User: A loop aspartate sits beside a helical patch on the bacterial ribonuclease VapC, facing an 87-residue minibinder.

The target: MDTSLLVRYLTGDPPHLAERAAQVLDGEETLGLTEVALVETAYVLESVYGVPRKEVVDALLALLQKENLKAVGGDKDLWMRALLLCRPSKRVSFGDALIWAAALASGVRRVYTLDARFPREEIQVGP

The starting binder: SLMEKLFEKARKLGSGLKNSTRALKALRYFFKRNGKKLKNKLNFARFMLIVGRALKAIKEEVKDEKVAKELKKEFLELVEEIKKKYQ

Here is the predicted structure of the unmutated complex.
Amino acid sequence: MDTSLLVRYLTGDPPHLAERAAQVLDGEETLGLTEVALVETAYVLESVYGVPRKEVVDALLALLQKENLKAVGGDKDLWMRALLLCRPSKRVSFGDALIWAAALASGVRRVYTLDARFPREEIQVGP
Amino acid sequence: SLMEKLFEKARKLGSGLKNSTRALKALRYFFKRNGKKLKNKLNFARFMLIVGRALKAIKEEVKDEKVAKELKKEFLELVEEIKKKYQ
């Protein structure tokens, strides 16, 4: 399942592609969702469609609660926690939050980054 | 209904508002199919995204600032009414 299908579903734009996306997403089949598709969707909603950060986060949190969507190569609970880090402001990027989630999922206790804004919750961050 | 009144006001602004018309079409189609299912948090979030997109397009394309402000106010009233109904 890719970014385009998610964007059409969430934004309704254009209506005919949104309807086709809804037939897939609201159907009965189990669908795989990757971290990359999640991050790209967040970026498109915020940067291309101008959706406020809080609304992007809330839409993606609600999307992740769909029972037929399964995380591929990740963990829904950690992705939801990452999205919550992004909700209060634009300080934490969606990309950095999901790198944070991947580090926690793998048991990594330290992340090396030059980005001073990288989230520090539950891990060590540095050069 | 408030939804119908908003569509009539937007239609009176005329053609040439390409993104606003497209966004209002998306909102109309979405509400027709999902308007009774807004208790579902995901459907409400989708509704909010489409409303936000319509408001942005109206702000960018409607040159009369008073008309744009009035339309924004009415969309926000619609959102509050729907929140009360499906809270």

How do they meet?

Model: All structures and changes in binding here come from computation, not experiment. The binder's second helix lies against that aspartate, target Asp13, and against Pro15 and Glu19. Its third helix covers a largely nonpolar target surface that includes Tyr9, Leu10, Val51 and Leu63.

User: Binder Arg46, in the third helix, rests on target Tyr9 and Leu10 and hydrogen-bonds to the Tyr9 backbone. Does R46H improve or worsen binding?

Model: It greatly worsens predicted binding, and no reliable bound arrangement emerges. Histidine's short, rigid side chain probably cannot follow arginine's path.

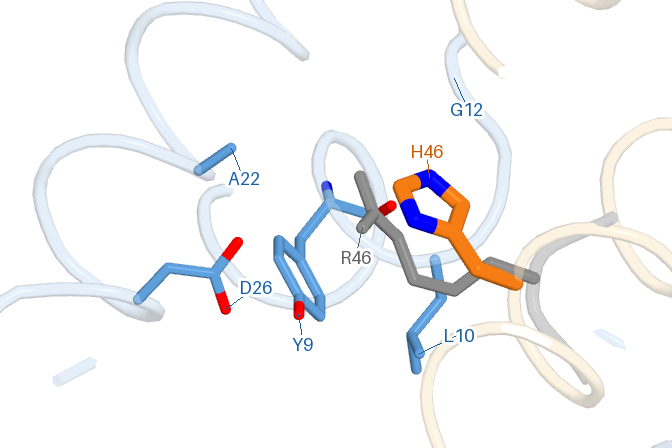
R46H near target Tyr9 and Leu10, with the old side chain gray, the new one orange and target residues blue. Here and below, any dashes link polar atoms that lie close in one sampled model; only those that persist from model to model count as bonds in the text.

User: Binder Ile50, a turn along, touches target Thr11. Could I50W boost affinity?

Model: No, predicted affinity falls sharply. The binder has no dependable placement, perhaps because the indole is too bulky to fit against Thr11.

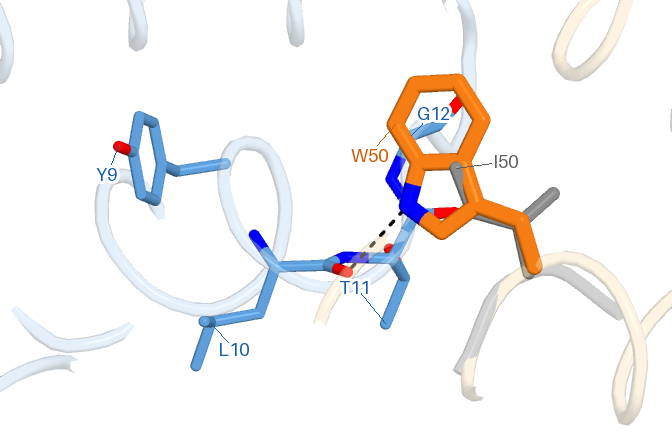
I50W beside target Tyr9, Leu10, Thr11 and Gly12.

User: Does R46L, replacing the arginine on target Tyr9 and Leu10, leave binding intact?

Model: No, it badly impairs modelled binding and leaves the complex uncertain. A nonpolar side chain alone is apparently not enough here.

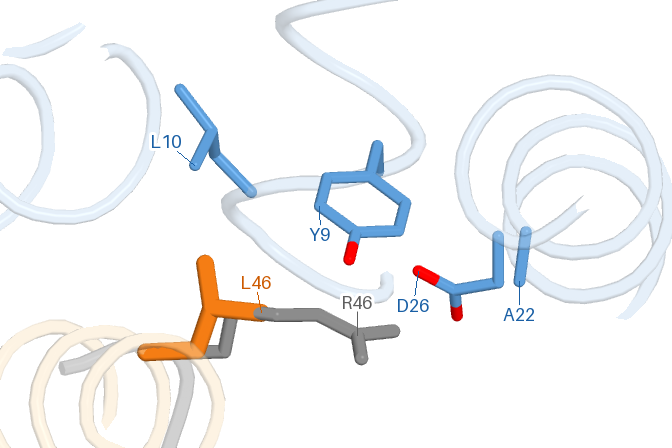
R46L near target Tyr9 and Leu10.

User: Binder Leu42, in the third helix, nestles among target Tyr9, Ala62, Leu63 and Lys66. Is L42A an upgrade?

Model: No, it is a large predicted downgrade, without a convincing docked position. Alanine probably leaves that hollow underfilled.

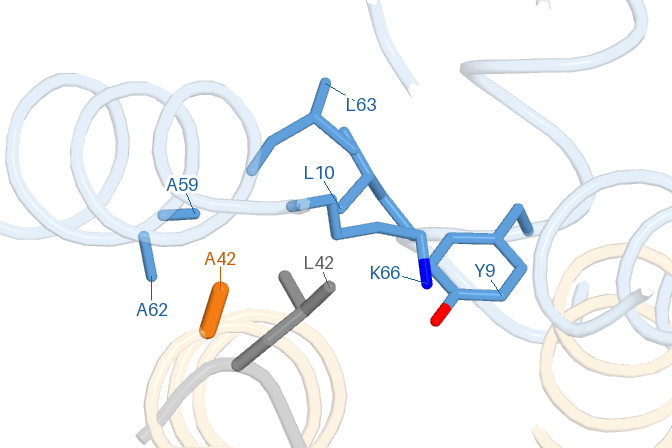
L42A overlaid on the earlier design's pose, among target Tyr9, Ala62, Leu63 and Lys66.

User: Is binding gained or reduced with R46M, again at the arginine against target Tyr9 and Leu10?

Model: Gained, by prediction, and this becomes the working design. Met46 touches both residues but gives up the hydrogen bond. Elsewhere, binder Ala26 meets target Gly12, and binder Tyr29 reaches Gly12 and Ala18, while binder Arg33 and Leu49 lose their packing against target Glu19 and Leu10, respectively. Methionine is flexible and unbranched like arginine, and its lack of charge may suit this patch better.

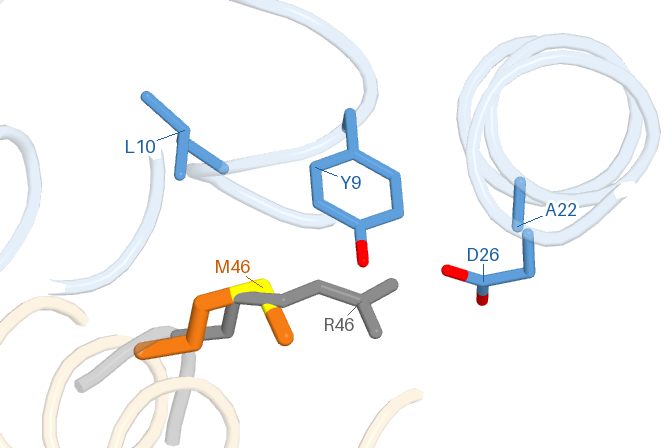
R46M near target Tyr9 and Leu10.

User: Binder Arg22, in the second helix, forms a salt bridge with target Asp13. Does R22T improve or worsen binding?

Model: It is predicted to bind far worse than the working design, with no clear placement. Short, neutral threonine cannot supply the charge pair, which likely explains the loss.

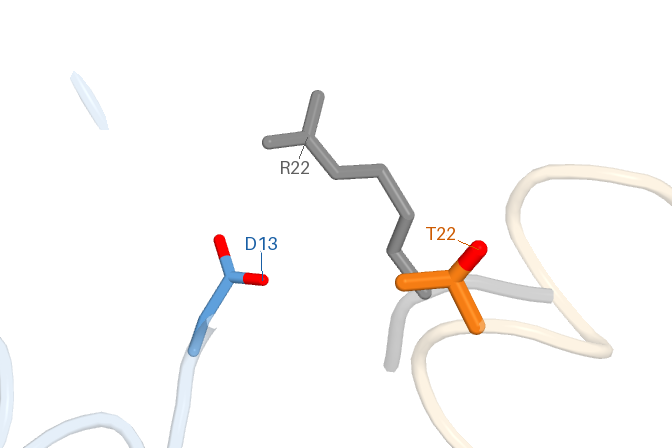
R22T opposite target Asp13.

User: Could L42F boost affinity where leucine meets target Tyr9, Ala62, Leu63 and Lys66?

Model: No, expect much weaker binding. There is no trustworthy complex to inspect, but a space that alanine underfills may be too tight for a phenyl ring.

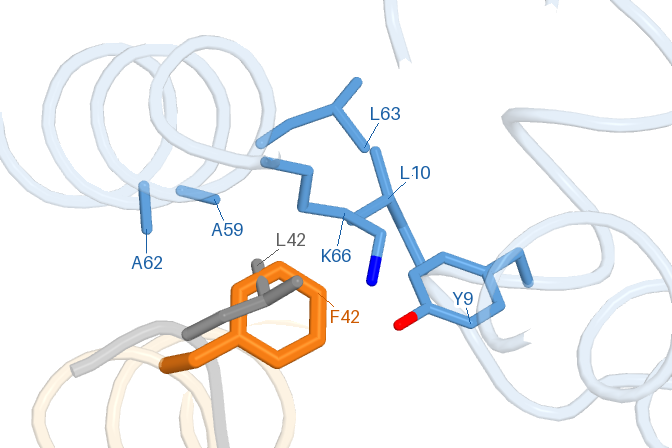
L42F among target Tyr9, Ala62, Leu63 and Lys66.

User: Binder Arg53, in the third helix, now pairs with target Asp13, leans on Tyr49 and hydrogen-bonds to the Thr11 backbone. Does R53Y leave binding intact?

Model: Yes, and it greatly improves predicted binding, so it joins R46M in the working design. Tyr53 loses the salt bridge, keeps the backbone bond and the Tyr49 contact, and adds packing against target Thr11 and Val51. Binder Leu49 also regains target Leu10. The ring probably covers this surface better while its hydroxyl preserves the polar link.

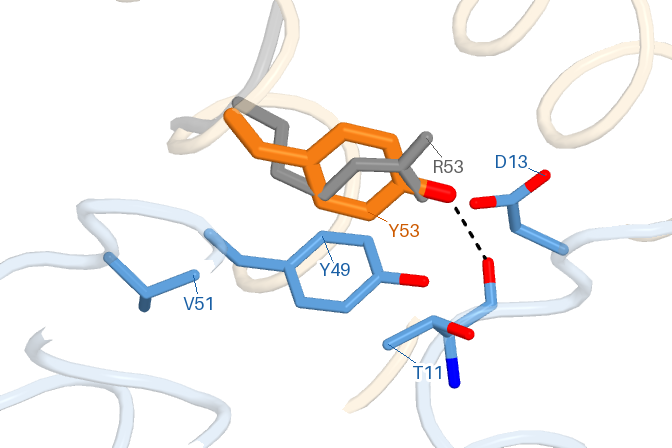
R53Y with target Thr11, Asp13, Tyr49 and Val51.

User: Farther along that helix, binder Lys56 touches target Gly50. Is K56N an upgrade?

Model: No, it is a sideways move in the predictions, so Lys56 stays. Asparagine still touches Gly50, while binder Tyr53 trades target Thr11 and Val51 for packing and a hydrogen bond with Asp13. Those changes may roughly cancel.

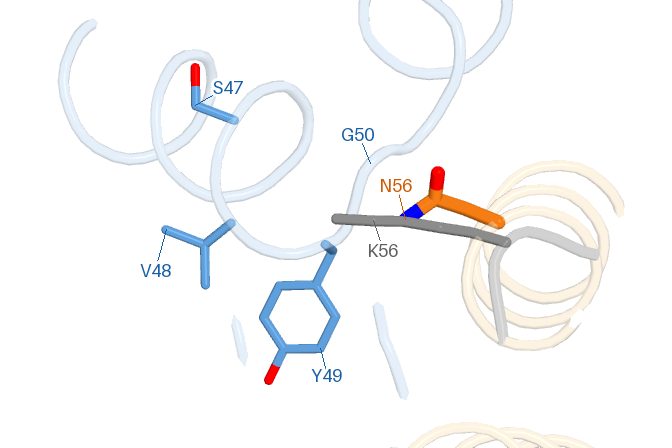
K56N near target Tyr49 and Gly50.

User: Binder Met46 lies across target Tyr9 and Leu10. Is binding gained or reduced with M46V?

Model: Computed binding is severely reduced, and the binder's position is unresolved. Together with histidine and leucine, valine suggests that this spot needs reach without a ring or an early branch.

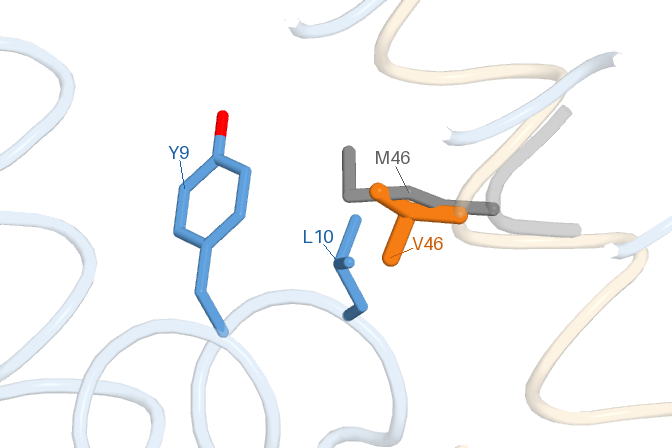
M46V beside target Tyr9 and Leu10.

User: Does R22W, replacing the arginine paired with target Asp13, improve or worsen binding?

Model: It worsens predicted binding drastically, yielding no credible complex. Bulk seems to be no substitute for positive charge.

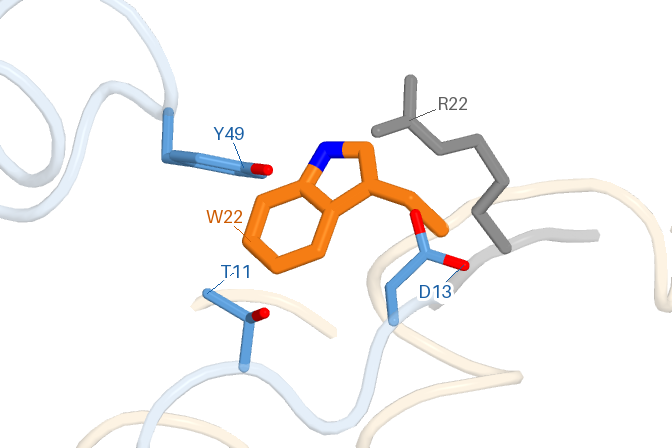
R22W near target Thr11, Asp13 and Tyr49.

User: Binder Phe31, in the second helix, has no lasting contact with the target. Could F31V boost affinity?

Model: Yes, it boosts predicted binding and enters the working design. Val31 makes no consistent target contact either, so the contacts do not explain the gain. An effect on how the binder's own helices pack is possible.

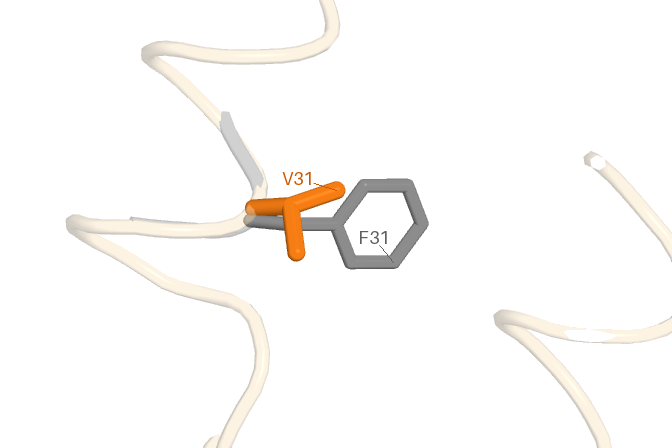
F31V, with no target residue close enough to be drawn.

User: With that mutation in place, does R22T, at the arginine bridging to target Asp13, leave binding intact?

Model: No, modelled binding is again heavily impaired, with no settled arrangement. The gains elsewhere apparently cannot cover for the missing salt bridge.

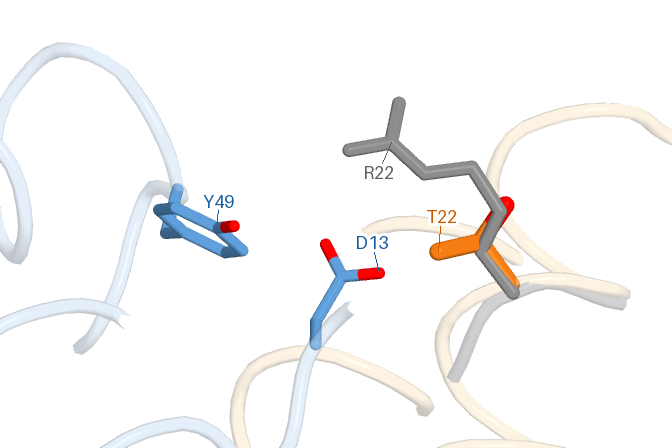
R22T overlaid on the earlier design's pose, near target Asp13 and Tyr49.

User: Binder Tyr53 sits against target Thr11, Tyr49 and Val51 and bonds to the Thr11 backbone. Is Y53Q an upgrade?

Model: No, it is a steep predicted downgrade, and its contacts cannot be assigned reliably. Glutamine can form hydrogen bonds but probably lacks the reach and broad face of tyrosine.

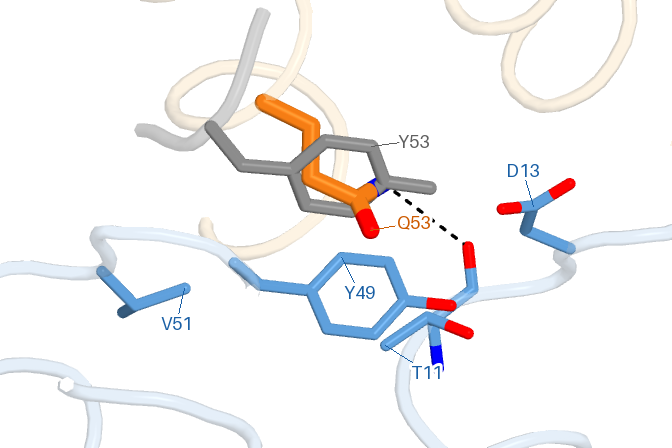
Y53Q with target Thr11, Asp13, Tyr49 and Val51.

User: Binder Tyr29, in the second helix, covers target Gly12, Pro15, Ala18 and Glu19, hydrogen-bonding to the glutamate's backbone and side chain. Is binding gained or reduced with Y29F?

Model: Predicted binding is reduced in this trial. Phenylalanine touches the same residues but loses the hydrogen bonds, which suggests that the hydroxyl contributes.

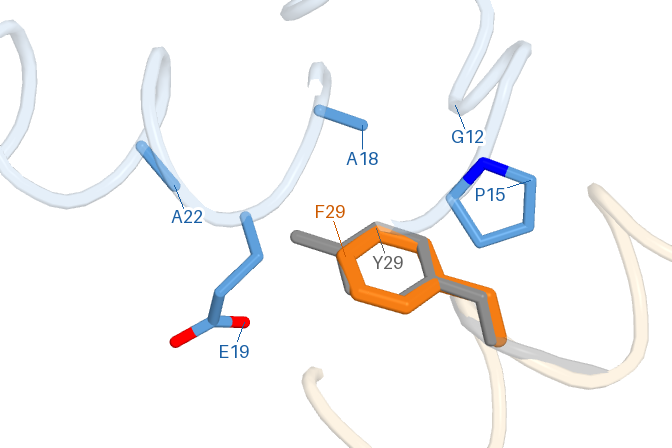
Y29F against target Gly12, Pro15, Ala18 and Glu19.

User: Does L42T, at the leucine among target Tyr9, Ala62, Leu63 and Lys66, improve or worsen binding?

Model: It worsens computed binding by a wide margin and leaves the docking in doubt. Threonine is probably too short and polar for this hollow.

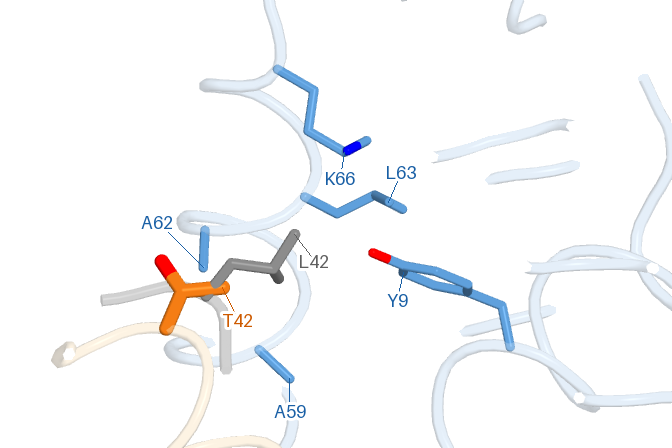
L42T among target Tyr9, Ala62, Leu63 and Lys66.

User: Which design ranks highest overall?

Model: R46M+R53Y+F31V, which is predicted to bind far better than the start and has a confidently modelled interface.

Its sequence: SLMEKLFEKARKLGSGLKNSTRALKALRYFVKRNGKKLKNKLNFAMFMLIVGYALKAIKEEVKDEKVAKELKKEFLELVEEIKKKYQ

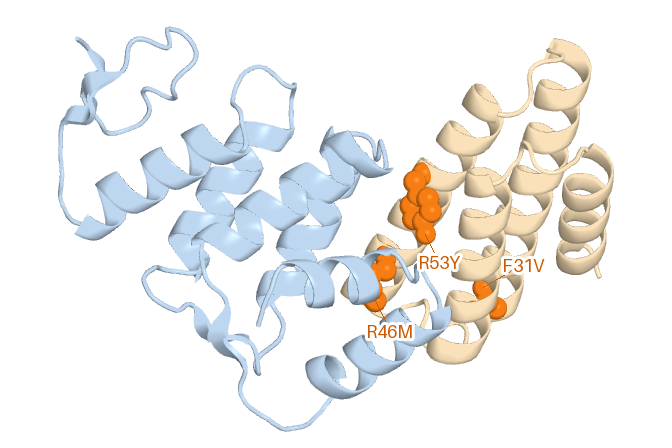
The final complex, with the target pale blue, the binder pale orange and side chains that differ from the start as orange spheres.

User: What does this target want from a binder?

Model: The predictions favor closely fitted nonpolar packing supported by specific polar links. On the binder's third helix, that means leucine at 42 between target Tyr9 and Leu63, flexible methionine at 46 over Tyr9 and Leu10, and tyrosine at 53 against Thr11, Tyr49 and Val51. On the second helix, they favor positively charged arginine at 22 for target Asp13 and tyrosine at 29, with its hydroxyl available to target Glu19. Away from the interface, valine outranks phenylalanine at 31, while position 56 accepts lysine or asparagine about equally.

They argue against shrinking or enlarging binder Leu42, putting a ring or a short branched chain at 46, placing tryptophan at 50 or glutamine at 53, and removing the charge at 22 or the hydroxyl at 29.